# A minibinder against a DUF6078 family protein

Our target is a DUF6078 family protein from the Chryseobacterium group.

Target sequence: MLTYESFPSHFHHCMLSECPHSAVCLRFRAFTLAPQQITTFSLLNPSALKSQDLLKCRWLYKAEPQLYTRGLSSVLERLPHATLATIRTELILLMGHSTYYRHLRNERWLDPETQHHIQEIFRKHGVEEFLVYGETRFAV

Starting binder: NSKRERLEAFLNRILRKAREYGASDPFEVALFSQAVLQDPSDENVAILARAMKENGMSDEQIAEILRLLEEERKRRQQ

Predicted structure:
Amino acid sequence: MLTYESFPSHFHHCMLSECPHSAVCLRFRAFTLAPQQITTFSLLNPSALKSQDLLKCRWLYKAEPQLYTRGLSSVLERLPHATLATIRTELILLMGHSTYYRHLRNERWLDPETQHHIQEIFRKHGVEEFLVYGETRFAV
Amino acid sequence: NSKRERLEAFLNRILRKAREYGASDPFEVALFSQAVLQDPSDENVAILARAMKENGMSDEQIAEILRLLEEERKRRQQ
């Protein structure tokens, strides 16, 4: 049962009805489900999206079970000490200071998109092995 | 602790196999494998199998990963 209240805070909406994935993308679904009393929401920039191949949209969020993770602090303690401060800075830039601390305290679940960005930050700094998050769950 | 280290070692083995098999996202395969080890329901196994297929892995390669997961799960139950 999908309702507008089911979407995470600050969930990026997508307004592109012409996207070949619009029927299955929860970002477009959120845009169409937003009730009249919602005056603002986060939106993916349509110009940026139209400049790419929409068949390969990296922001696609399918209406299928997605894997969420929690336990960022336990991942960070596995990092090489020499790179930790730099990686921490990039993570704060990625998600914002308040959100970063919520993830450290296990108050937020990491979605697949954020997981990919975190992994790219790790790879950039030579961390290529799999590091175990404390918790995983499949959710829609 | 040693349980976490063994889990990481196993999942890194899965990561390396997914890379060998040409998976488009080997980390996804490893991560979904962790989820199946933690909750081995038929539904979660099916989600992992579908993800491996979408990653470009053959039915034989998928079967091998699932076999390794089952062996590891049984080992952890002892």

All structures here are computed rather than measured, as is every verdict on whether a change strengthens, weakens or preserves binding.

## N12I/L15R/N44W

The N12I/L15R/N44W variant is predicted to lose a great deal of affinity. In the starting binder, N12 on helix 1 lies against target F130 and hydrogen-bonds to its backbone. Binder L15 grazes the same loop, while N44 on helix 3 meets target F138.

Isoleucine cannot make that side-chain hydrogen bond, which may matter. But the variant has no reliable modelled placement, so we cannot trace the loss to one swap. The start remains our working design.

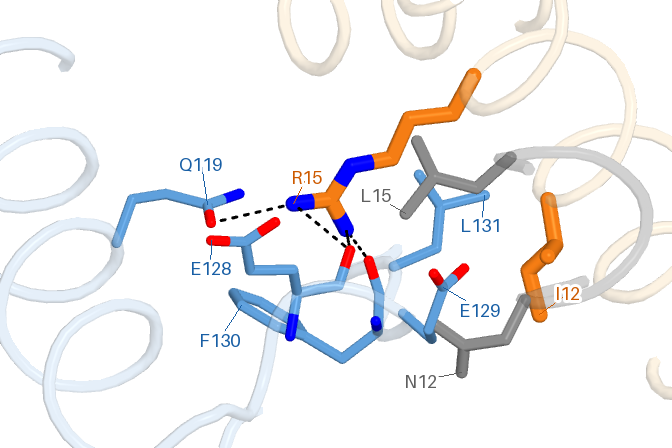
L15R and N12I near target E128, E129 and F130, with old side chains gray, new ones orange and target residues blue. These views use one predicted model apiece and draw its polar contacts as dashes; the text goes by what most predictions agree on, which may be fewer bonds.

## E20A

If the binder undergoes E20A, the complex should, by prediction, form about as readily. Neither side chain at this helix 1 position keeps in touch with the target, so the charge seems dispensable. Binder Q38 adds a hydrogen bond to the backbone of target G134, to no evident advantage. We keep E20.

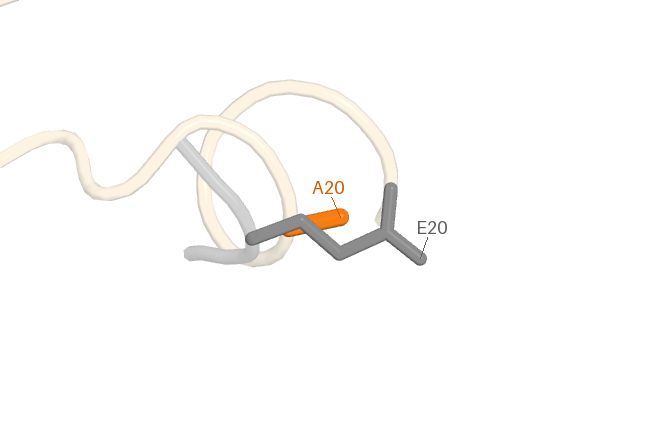
E20A, with no target residue close enough to draw.

## A35Y

Following A35Y, predicted binding is reduced. The alanine, on helix 2, sits against target F138, and tyrosine extends that contact to target L67 and T136. But look at its neighbors: binder Q34 no longer rests on target T136, and N44 leaves F138. Binder R4 also loses its hydrogen bond to target S74. The large ring probably displaces an existing fit, and we leave it behind.

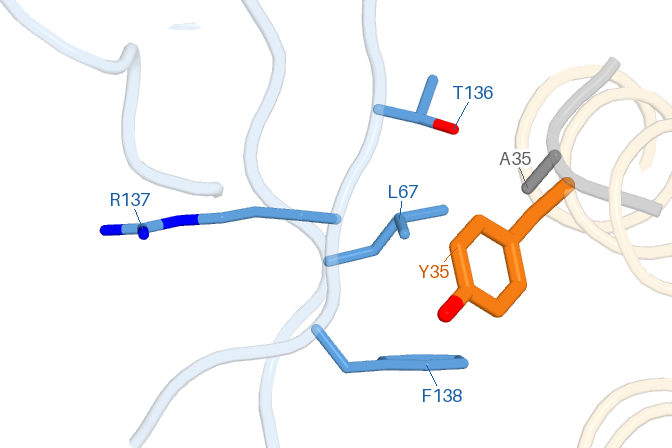
A35Y beside target L67, T136 and F138.

## N12R/F27Y/A35R

As far as predicted binding goes, N12R/F27Y/A35R is highly detrimental. Binder R12 gives up the hydrogen bond to target F130 and only brushes it. On helix 2, F27 spans target Q119, E128, E129 and F130, whereas tyrosine retains just F130.

Binder R35 reaches further along the target strand and bonds to the T136 backbone, yet that does not rescue the variant. Any of these swaps could contribute to the loss, and none stays.

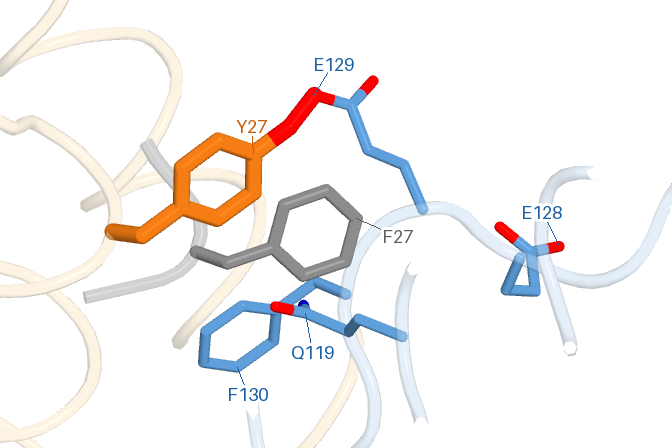
F27Y with target Q119, E128, E129 and F130.

## F27L

The binder is altered by F27L, and its modelled grip is loosened. Leucine holds on to target Q119 and F130 and picks up H116, but lets go of E128 and E129. New contacts from binder N12 and D25 fail to compensate. Since this swap comes alone, we can infer that being hydrophobic is insufficient: the broad phenyl ring seems to suit this loop. F27 stays.

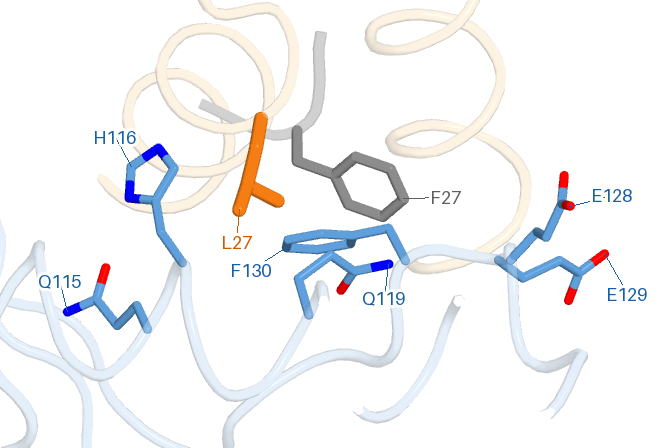
F27L among target H116, Q119, E128, E129 and F130.

## L7F/F27D/F32A

The L7F/F27D/F32A variant suffers a large drop in predicted affinity. Binder position 7, on helix 1, still touches target V132. Binder D27 forms a salt bridge with target R123 but abandons the E128–F130 loop, and A32 on helix 2 keeps target F138 while losing L67. Stripping away two rings plausibly costs more than new charge pairs return, although the swaps are not separated. We discard them.

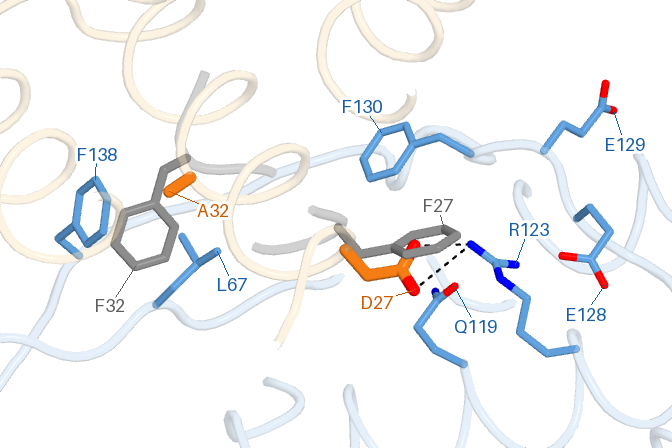
F27D and F32A with target L67, Q119, R123, F130 and F138.

## L7Y/E8D/N12F

With L7Y/E8D/N12F, the complex is expected to form far less readily. Binder L7 and E8 originally flank target V132, with E8 also bonding to its backbone and pairing with target R78. Aspartate has a shorter reach, and phenylalanine cannot replace the hydrogen bond from binder N12. These are only possible causes, because the model finds no trustworthy arrangement for the pair. The working design stands.

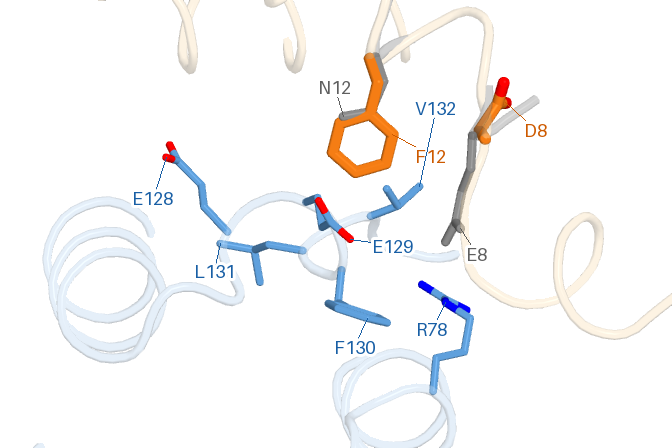
E8D and N12F near target R78, F130 and V132.

## R76M

After R76M, computed binding is essentially unaltered. This helix 4 position makes no lasting contact with the target as either arginine or methionine, which fits the result. We retain R76.

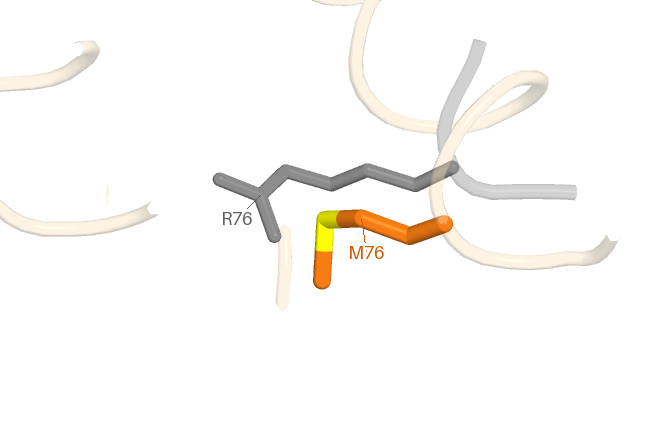
R76M, with no target residue within drawing range.

## E5R/E28Q/F32Y

For predicted binding, E5R/E28Q/F32Y is beneficial. On helix 1, the previously unengaged position 5 now leans on target R78, while binder R4 leaves it and loses its hydrogen bond to target S74. Arginines can stack despite their shared charge, which may be happening here.

Binder position 28, on helix 2, remains out of contact, and Y32 meets target L67 and F138 just as phenylalanine did. The contacts single out no cause, so the credit belongs to the set. This becomes our working design.

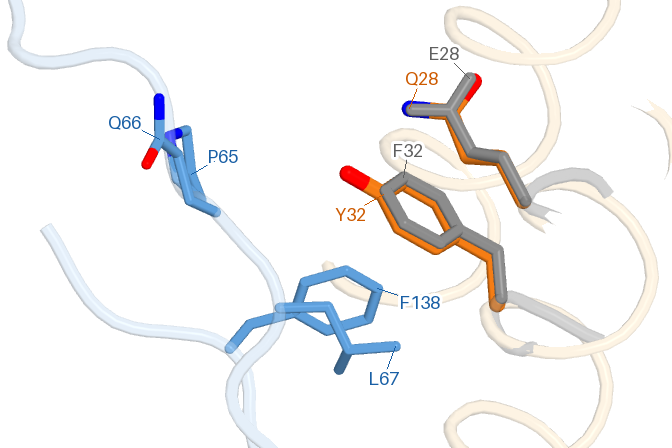
F32Y and E28Q with target P65, Q66, L67 and F138.

## E54N

We alter the binder by E54N, and its predicted grip tightens. Neither residue at this helix 3 position holds a contact in this comparison, so direct interactions do not explain the gain. In the starting model, binder E54 lay near target E64, making relief of charge repulsion a tentative explanation. We carry N54 forward.

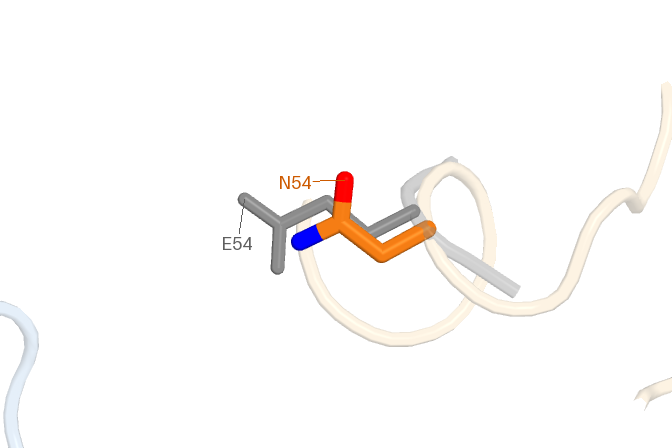
E54N, with no target residue near enough to show.

## S24A/L48A/N55Q

The S24A/L48A/N55Q variant roughly keeps its predicted affinity. Binder positions 24, in a loop, and 55, on helix 3, stay clear of the target, while A48, also on helix 3, now touches target F138. Hydrogen bonds appear to target Q115 and T136, but binder R5 slips off target R78 and F27 off E129. These shifts may offset each other, and we adopt none of the swaps.

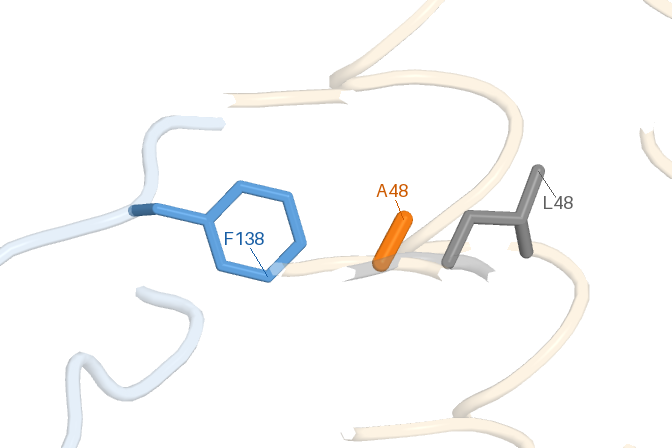
L48A beside target F138.

## A51L

If we make A51L, the complex is predicted to form about as readily as before. The larger side chain on helix 3 finds no more lasting contact than alanine does. Added hydrophobic bulk apparently has nothing to cover here, so A51 remains.

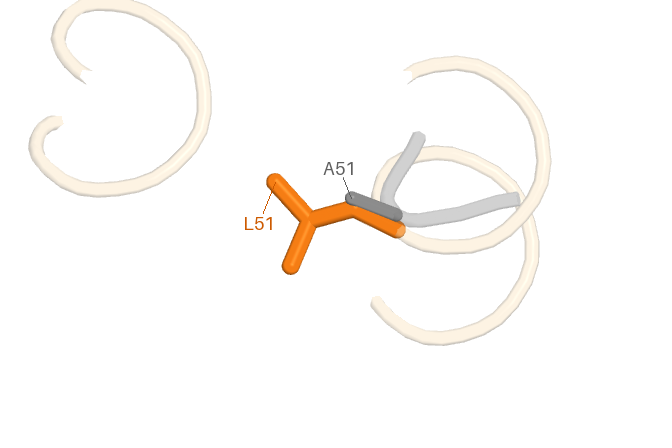
A51L, with no target residue close enough to appear.

## L15N/A30L/Y32F

Following L15N/A30L/Y32F, modelled binding falls sharply. In the working design, binder L15 rests against target E129 and F130, and asparagine loses both. Binder L30 on helix 2 still touches F130, and F32 keeps the partners of Y32.

Meanwhile, binder L11 comes away from target F130, F27 from E129 and L31 from T69, although hydrogen bonds form elsewhere. A disturbed hydrophobic cluster around F130 is a reasonable reading, with no single swap implicated. The set is dropped.

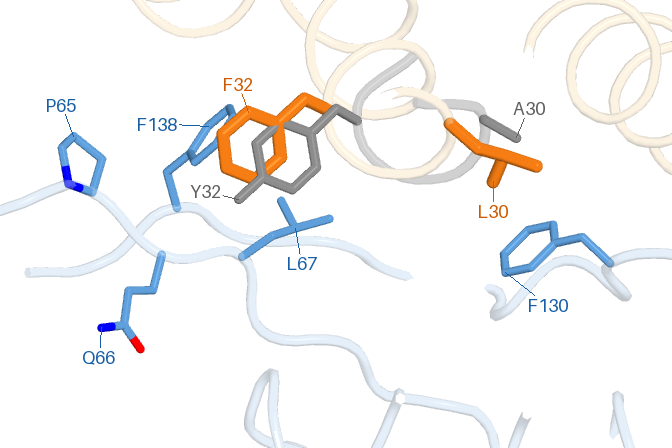
Y32F and A30L with target L67, F130 and F138.

## L31Y

Where predicted binding is concerned, L31Y is severely detrimental. This helix 2 leucine nestles among target L67, T69 and F130. Tyrosine keeps L67 and F130, reaches target Y133 and hydrogen-bonds to Q119, but it loses T69, and binder F27 loses target E129. The site appears shaped for a compact, branched side chain, and a new hydrogen bond need not pay for a poorer fit. We keep leucine.

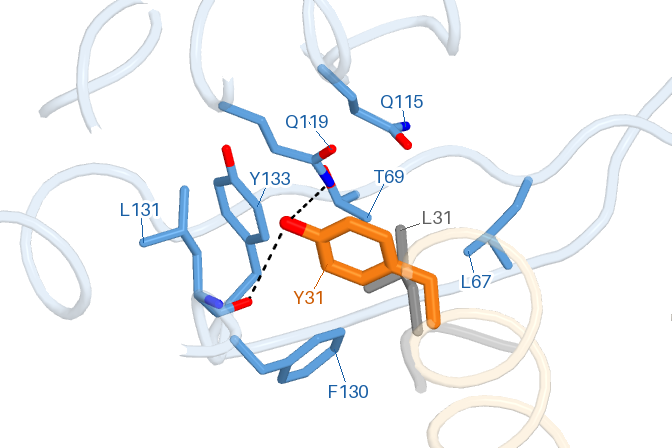
L31Y among target L67, T69, Q119, F130 and Y133.

## L48A

The binder now takes L48A alone, and its predicted grip is much as it was. Neither side chain engages the target consistently, so the F138 contact we saw with S24A/L48A/N55Q does not recur. The position seems tolerant of trimming, but with no gain we retain L48.

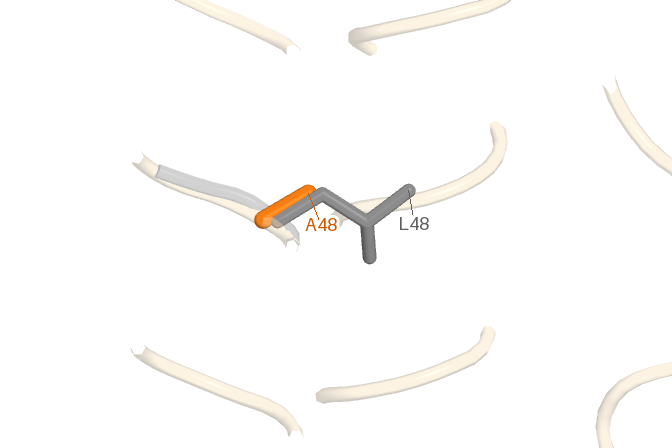
L48A, with no target residue nearby to draw.

## R5K/L7K/R50F

The R5K/L7K/R50F variant is predicted to lose much of its affinity. Binder K5 stays near the positive charge of target R78 without nestling against it, and K7 brings a charge beside hydrophobic target V132. On helix 3, F50 gives up the salt bridge from binder R50 to target E64 and instead meets the target's L2, F7 and L26. Each change could carry a cost, and we take none forward.

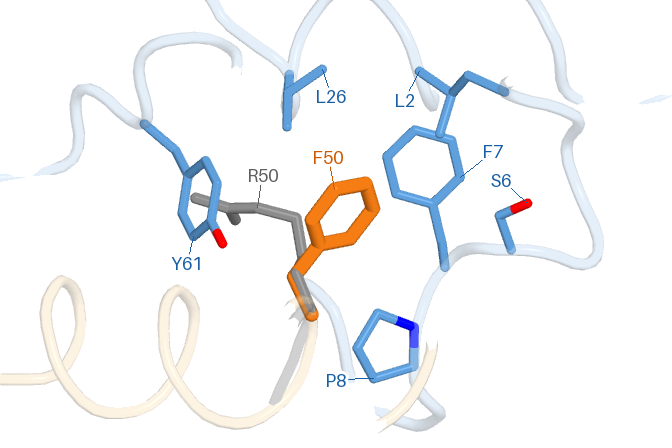
R50F near target L2, F7 and L26, with the old binder laid onto the new pose.

## N12R/L31M/Y32F

Given N12R/L31M/Y32F, the modelled complex forms much less readily. This time binder R12 preserves the hydrogen bond to the target F130 backbone and pairs with E129, though its side chain no longer lies against F130. Binder M31 loses target T69, as tyrosine did, while F32 keeps its contacts. Binder F27 also parts from target Q119 and E129. A poorer fit around F130 may outweigh the salt bridge, but we cannot apportion the loss. The working design is unchanged.

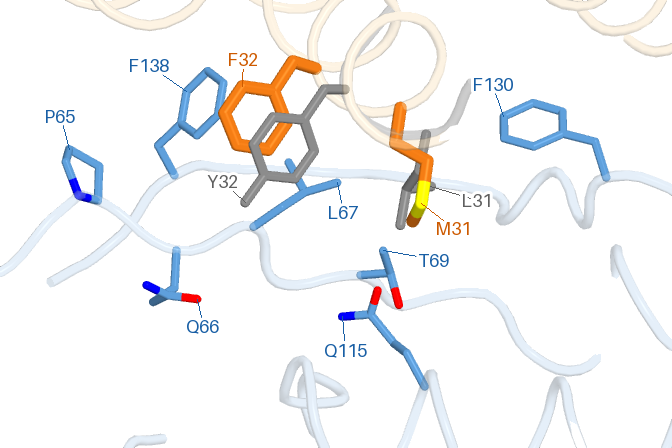
L31M and Y32F with target L67, T69, F130 and F138.

## L11I/Y32M/Q34R

After L11I/Y32M/Q34R, predicted binding is greatly reduced. Binder I11 on helix 1 still touches target F130, and M32 still meets target L67 and F138. On helix 2, R34 stays against target T136 but lacks glutamine's hydrogen bond to the Y133 backbone. Binder R5 also leaves target R78. The missing bond is one suspect, though retained contacts can conceal a worse shape. We set this variant aside.

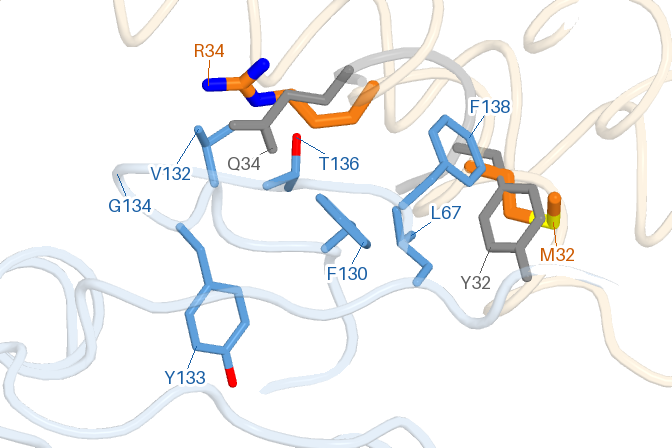
Q34R and Y32M with target L67, Y133, T136 and F138.

## What the target asks of a binder

The best design overall carries E5R/E28Q/F32Y and E54N. It is predicted to bind better than the start, with a confidently modelled interface.

Final binder: NSKRRRLEAFLNRILRKAREYGASDPFQVALYSQAVLQDPSDENVAILARAMKNNGMSDEQIAEILRLLEEERKRRQQ

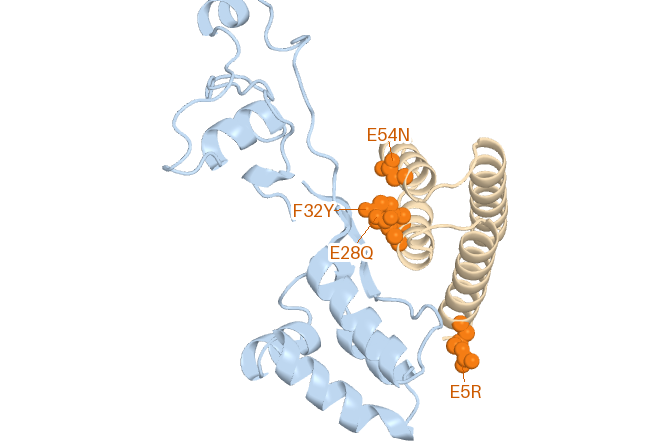
The whole final complex, with the target pale blue, the binder pale orange and side chains that differ from the start as orange spheres.

The predictions favor a close hydrophobic fit around target F130, supplied by binder L11, L15, F27, A30 and L31. Single swaps give the firmest support for phenylalanine at 27 and leucine at 31. Around target L67 and F138, the favored arrangement is an aromatic residue at binder position 32 beside a small alanine at 35, with N44 and I47 also covering F138.

The polar contacts rest on weaker evidence, since they were changed only in combinations or not at all. Binder N12 and Q34 hydrogen-bond to the target backbone, and Q38 to target T136. Binder E8 and R50 pair with target R78 and E64, respectively, while L7 provides a hydrophobic partner for target V132. Neutral asparagine is preferred to glutamate at binder position 54.

The predictions discourage tyrosine at binder positions 31 and 35 and the loss of the ring at 27. Against this target, new hydrogen bonds and salt bridges repeatedly fail to make up for disturbing the existing fit.